Designing a minibinder for a gene transfer agent family protein

An arginine stands out on our target, a gene transfer agent family protein from Hyphomicrobiales. It sits on a helix beside a hydrophobic patch, offering a partner both a positive charge and a long side chain to lie against.

The target sequence: MSRTARAEISCWDGEHTFQLRIGELRLLQEKCDAGPQHIFTRLGDGTWRLDDIRETLRLGLIGAGLEQQTALDLIKRHVDTVPLLENVEAARAVILAVLVGVEDEKLGKSAPAKETDLPHSPGESSASPASTAPGS

The starting binder, 71 residues long: MSEEEKEYIDREFEKAMERAKELGSPDKAFVNVFIAFDKAFKEANGSLPSFEEIKDKLKSLLDFIKKLASQ

This is the structural model for those sequences.
């Protein structure tokens, strides 16, 4: 199975999948006025802004396939209702997955998109382990 | 950072990698181990690690993930 910039995180009320694809990354950079490495740095040294946490998680949910209103509802329920510090580590992990991306690609460059020998891995919802992913 | 704090962080990182062997998903293992390291570092040092402070553990983590993915 090829690794992408996906992050499956046990957070909030269970497990959630995040994936900042190129489109979401461009929006995140615009909203935060900072690139992903800068956002990662700010999340670590305490100089983060609200959107470094909130938009990272929201756009990550959308990039992983959630519909926009569903993603916003999760953010309102689980991020907007708690101290922001509770979500810093999750946001850092989502960004880190982008920064180091796939395991065997261009490690010296941010978010390389070189994993070209991916078999088609459709993103079917797996609500149950009884649903077999083809080509596991 | 003190040697005791470094040893605590190292132990928590190793424990997280051992737990992650059972997950079977490289993407899930990667983020779970990193989050455990992040929290252990914050608990020991009072702040989250910079990217430079992560690099050594990240190399170990990526090697671990490659082993999980390659079977």

Every structure here is a computational prediction, and every outcome is scored at the modelled interface rather than measured.

That arginine, target R92, starts with a salt bridge to binder D38 and a hydrogen bond to the backbone of binder P49. The binder's second helix lays F30, V31, F34 and I35 across the neighbouring surface, and its third helix reaches target F40. Each candidate alters the best binder so far, which we call the parent sequence.

1. We begin with D27→T + N32→D, and predicted binding is improved. Both original residues, on the second helix, only graze the target. Now the binder shifts, its T27 settles against target V102 and D104, and its D32 has no lasting contact. The threonine looks the likelier contributor, but the two are not tested separately. Both enter the parent sequence.

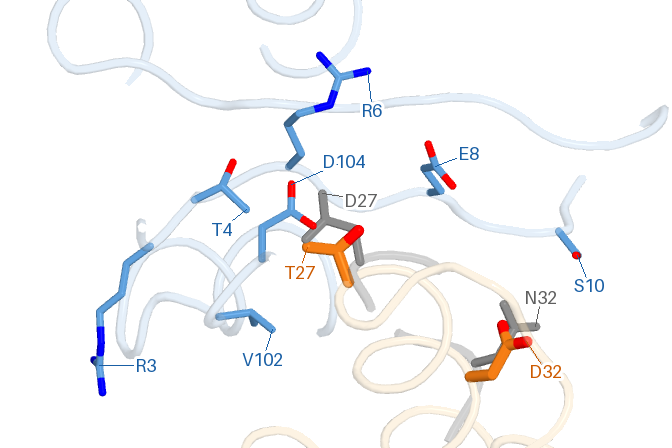
D27→T + N32→D with target R3, R6, E8, S10, V102 and D104, showing old side chains in gray, new ones in orange and target residues in blue. The close-ups each come from a single predicted structure, whose polar contacts are dashed; the discussion ignores those that don't recur across predictions.

2. F51→G, on the third helix, leaves predicted binding essentially unchanged. Removing the ring ends its contact with target F40, while binder S25 and T27 gain hydrogen bonds to target D104. Gains may offset losses, and we keep the parent sequence.

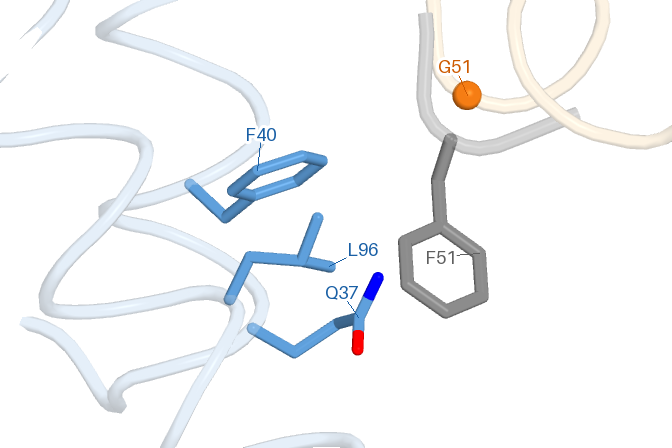
F51→G with target Q37, F40 and L96.

3. D56→E ranks about the same. Neither acid at this third-helix position holds a contact with the target, so an extra methylene presumably has little to act on. The aspartate stays.

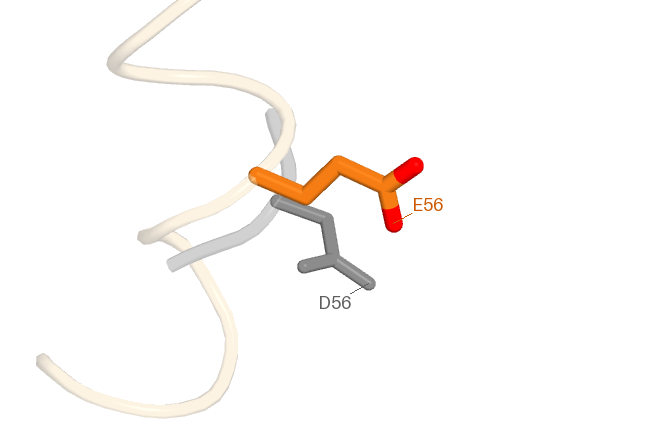
D56→E, with no target residue near enough to draw.

4. F30→W is expected to hurt. The phenylalanine lies against target L96, V100 and V102. Tryptophan keeps L96 but trades both valines for target A7, A93 and A97, and binder T27 also leaves V102. The larger ring apparently cannot sit where the smaller one does, so we retain phenylalanine.

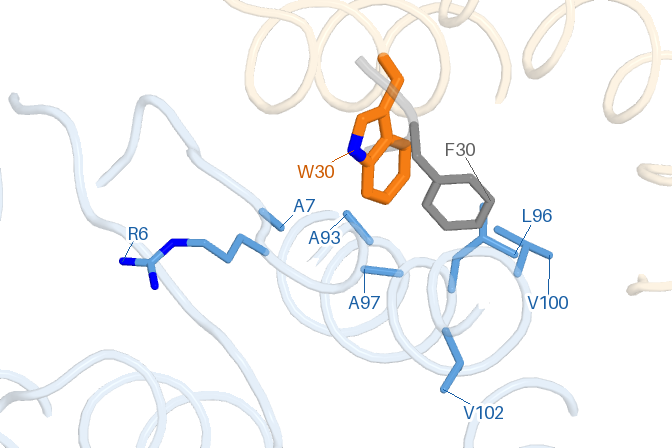
F30→W with target A7, A93, L96, A97, V100 and V102.

5. D38→N + A69→H is inferior by the score. Neutral asparagine keeps a hydrogen bond to target R92 but gives up the salt bridge, and binder K39 and K42 lose target E89. Near the binder's end, histidine gains a hydrogen bond to the backbone of target E103. Lost charge pairing is a plausible cause, though either replacement could contribute. Neither is kept.

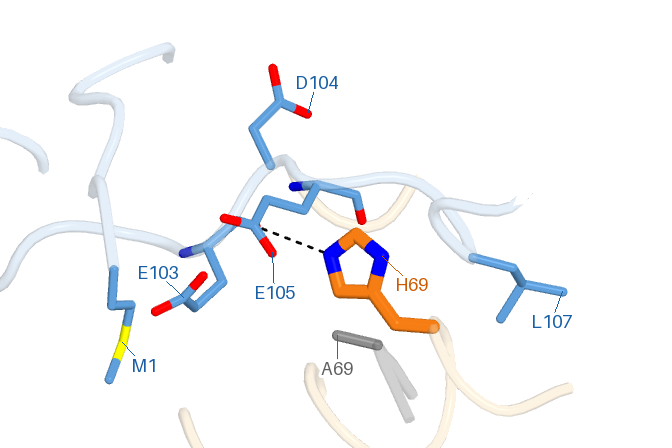
A69→H with target E103, D104, E105 and L107.

6. With I35→V, predicted binding is reduced. Isoleucine reaches from the second helix to target A93, whereas valine, one carbon smaller, hardly gets there. Binder K42 also loses its salt bridge to target E89. Reach seems to matter opposite so small a residue, and isoleucine stays.

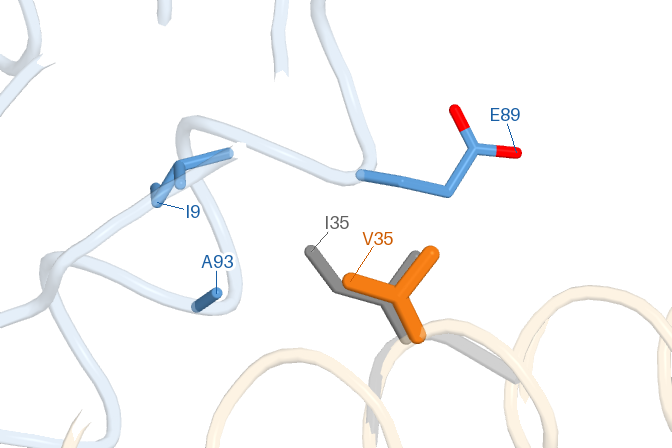
I35→V with target I9, E89 and A93.

7. P49→E, in the loop before the third helix, ranks far worse. Glutamate preserves the backbone hydrogen bond to target R92 and even adds a salt bridge, but contacts elsewhere with target F40, E89 and V102 drop away. Proline's rigidity may help position the flanking helices, and we keep it.

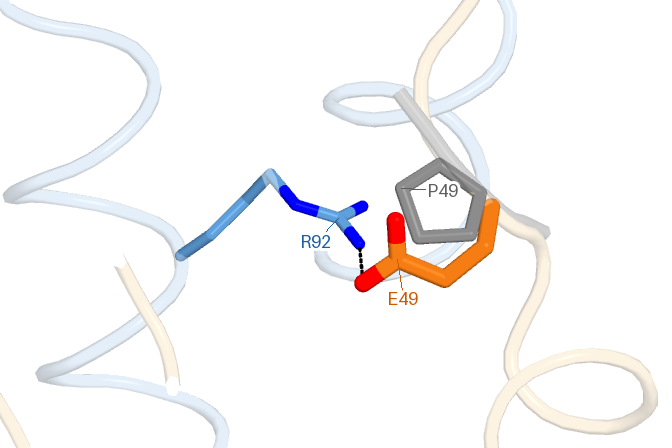
P49→E beside target R92.

8. F51→Q is predicted to strengthen binding. Glutamine still rests against target F40, and its amide adds hydrogen bonds to target Q37 and T41. Binder S25 and T27 also gain hydrogen bonds to target D104. Glycine brings similar D104 bonds without a net gain, which suggests that glutamine's own contacts matter. This becomes the parent sequence.

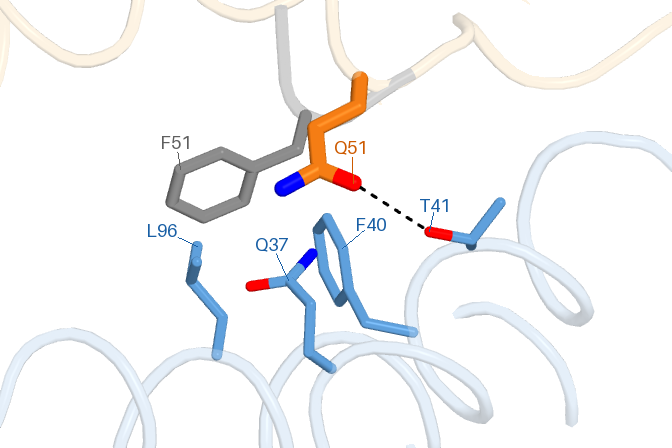
F51→Q with target Q37, F40, T41 and L96.

9. K39→R makes no appreciable difference to the ranking. Both long, positive side chains lie against target E89 from the second helix, apparently doing the same job. Lysine remains.

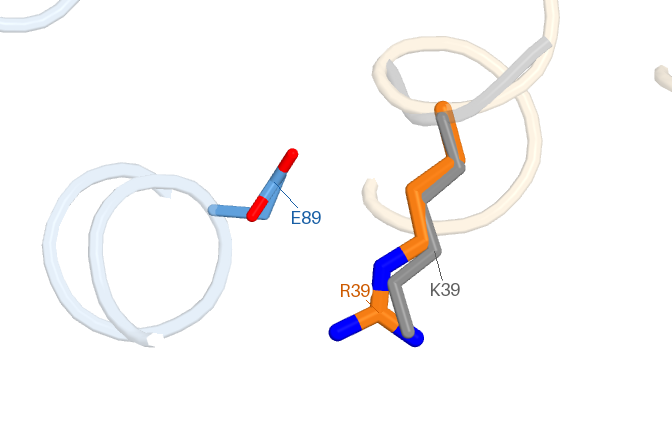
K39→R beside target E89.

10. For F30→Y, predicted binding is greatly reduced. Tyrosine holds target L96 and V102 but loses V100, the binder moves, and its hydrogen bonds to target D104 disappear. Taken with tryptophan, this suggests a snug hydrophobic site with little room for extra bulk or a hydroxyl. We stay with phenylalanine.

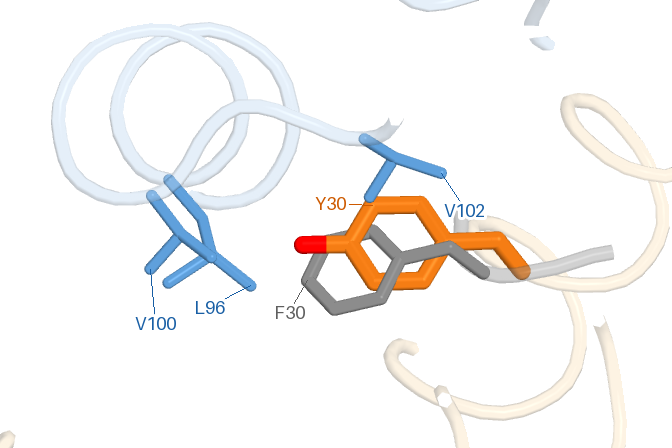
F30→Y with target L96, V100 and V102.

11. S25→K + F34→Y ranks worse. In the binder's loop, lysine exchanges the hydrogen bond to target D104 for a salt bridge to target E8. Tyrosine forms a hydrogen bond with target R92 but loses the ring's packing against that residue and target F40. Either exchange could be the costly one, and both are dropped.

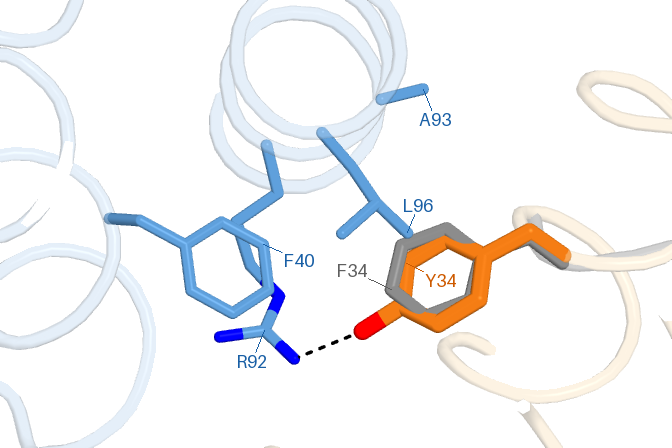
F34→Y with target F40, R92, A93 and L96.

12. G24→P is superior by the score. Neither residue has a stable contact with the target, so contacts do not explain this. Proline restricts the backbone and may steady the loop leading into binder S25 and T27. It joins the parent sequence.

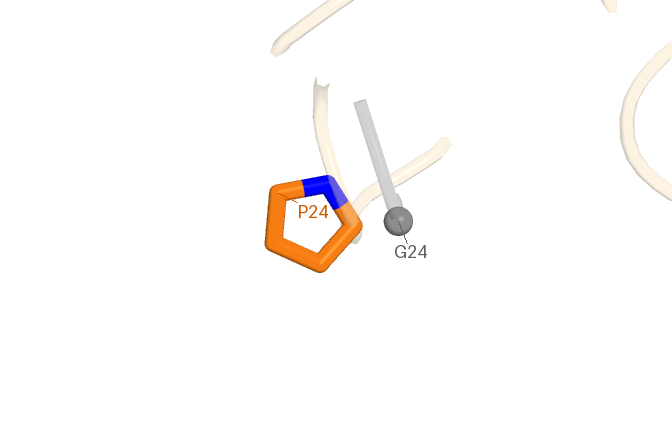
G24→P, with no target residue close enough to show.

13. Q51→F, restoring the original residue, is predicted to weaken binding greatly. The ring touches target F40 but cannot make glutamine's hydrogen bond to target Q37, and contacts elsewhere with target E103 and A93 are lost. This again points to the value of the amide, so glutamine stays.

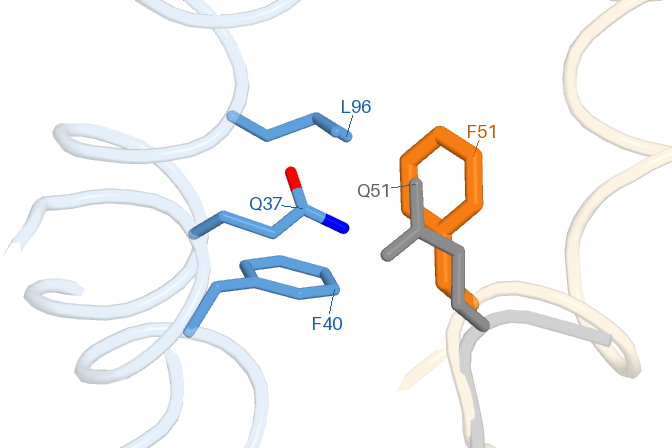
Q51→F with target Q37, F40 and L96.

14. V31→H is expected to hurt badly. Valine fits among target A7, I9 and A93. Histidine loses the last two while reaching target A97 and the backbone of target R6. The binder shifts, and its T27 no longer packs along target V102 to D104. A larger, polar ring probably fits poorly here, and we keep valine.

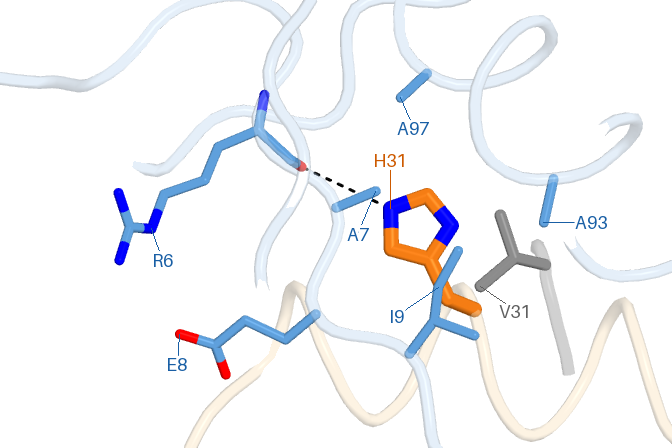
V31→H with target R6, A7, I9, A93 and A97.

15. D38→E + K66→R ranks far worse and is set aside. Glutamate retains the salt bridge to target R92, while arginine, on the third helix, loses lysine's faint contact with target L107. Binder T27 again loses its packing. The longer acid may nudge the second helix, but we cannot separate the two replacements.

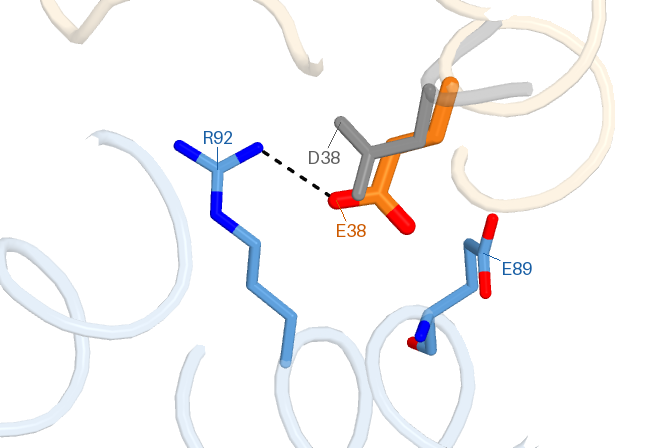
D38→E with target E89 and R92.

16. T27→G + Q51→F is much inferior by the score. Glycine only brushes target V102, E103 and D104, where threonine packs and makes two hydrogen bonds. Phenylalanine again forfeits the bond to target Q37. Since Q51→F alone carries a large penalty, glycine's share is uncertain. The parent sequence stands.

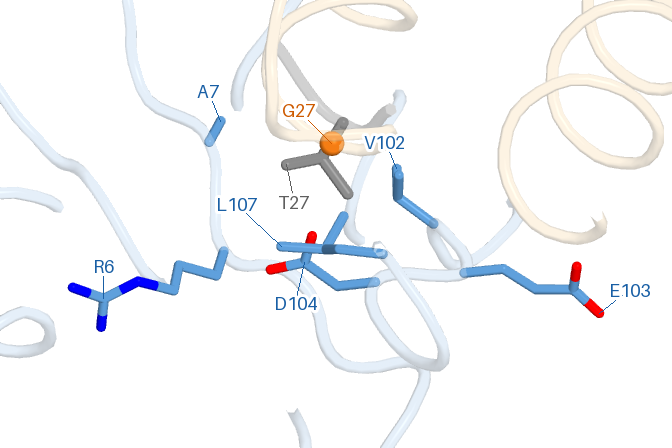
T27→G with target V102, E103, D104 and L107.

17. S25→A sharply reduces predicted binding. Removing this loop residue's hydroxyl removes its hydrogen bond to target D104, and binder I35 also loses touch with target E89. That one small polar group seems to be an important anchor, so serine is retained.

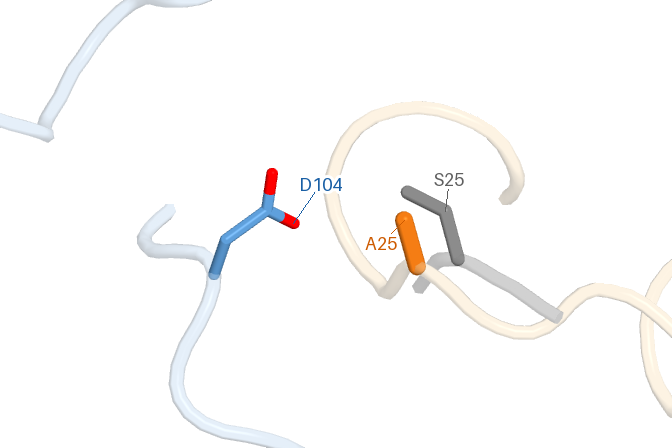
S25→A beside target D104.

18. I35→R + K39→R is predicted to weaken binding greatly. Binder R35 keeps target A93 and reaches target I9 and the backbone of S10, but binder R39 leaves target E89, and binder T27 loses its packing. K39→R alone is neutral in an earlier parent sequence, so suspicion falls on I35→R or the combination. We take neither.

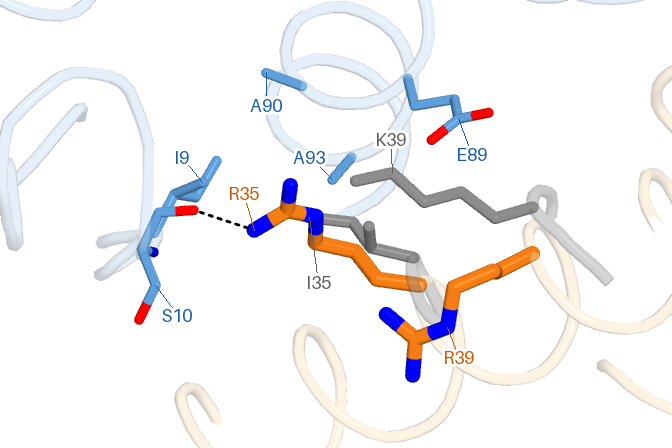
I35→R + K39→R with target I9, S10, E89, A90 and A93.

The best design overall is candidate 12, carrying G24→P + D27→T + N32→D + F51→Q. It ranks far better than the start, and its interface is predicted with confidence.

Its sequence: MSEEEKEYIDREFEKAMERAKELPSPTKAFVDVFIAFDKAFKEANGSLPSQEEIKDKLKSLLDFIKKLASQ

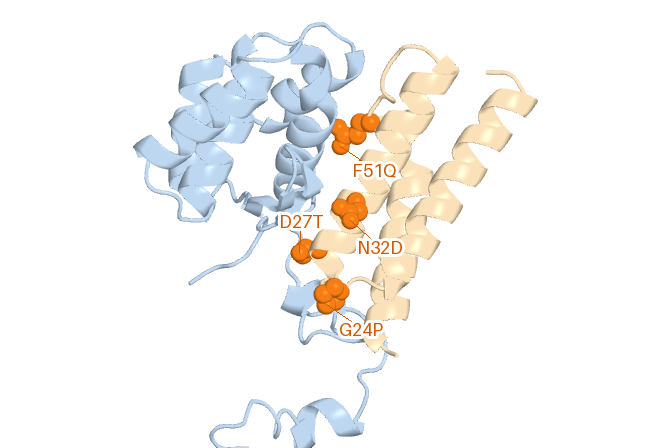
The final complex, with the target in pale blue, the binder in pale orange and side chains that differ from the start as orange spheres.

So what does this target want from a binder? The predictions favor a closely fitted hydrophobic face on the second helix: binder F30 against target L96, V100 and V102, binder F34 against target F40 and R92, and the branched binder residues V31 and I35 around target A93. Beside that face, they favor keeping binder D38 paired with target R92, and positive side chains at binder positions 39 and 42 near target E89.

At the edges, they favor neutral hydrogen-bonding residues, with binder S25 and T27 at target D104 and binder Q51 at target Q37. In the binder's loops, they favor proline at positions 24 and 49.

They argue against larger or more polar rings at binder positions 30 and 31, a shorter side chain at 35 and probably a charged one, and loss of the hydroxyl at 25. In these models, a new salt bridge or hydrogen bond often fails to repay the contacts lost along with it.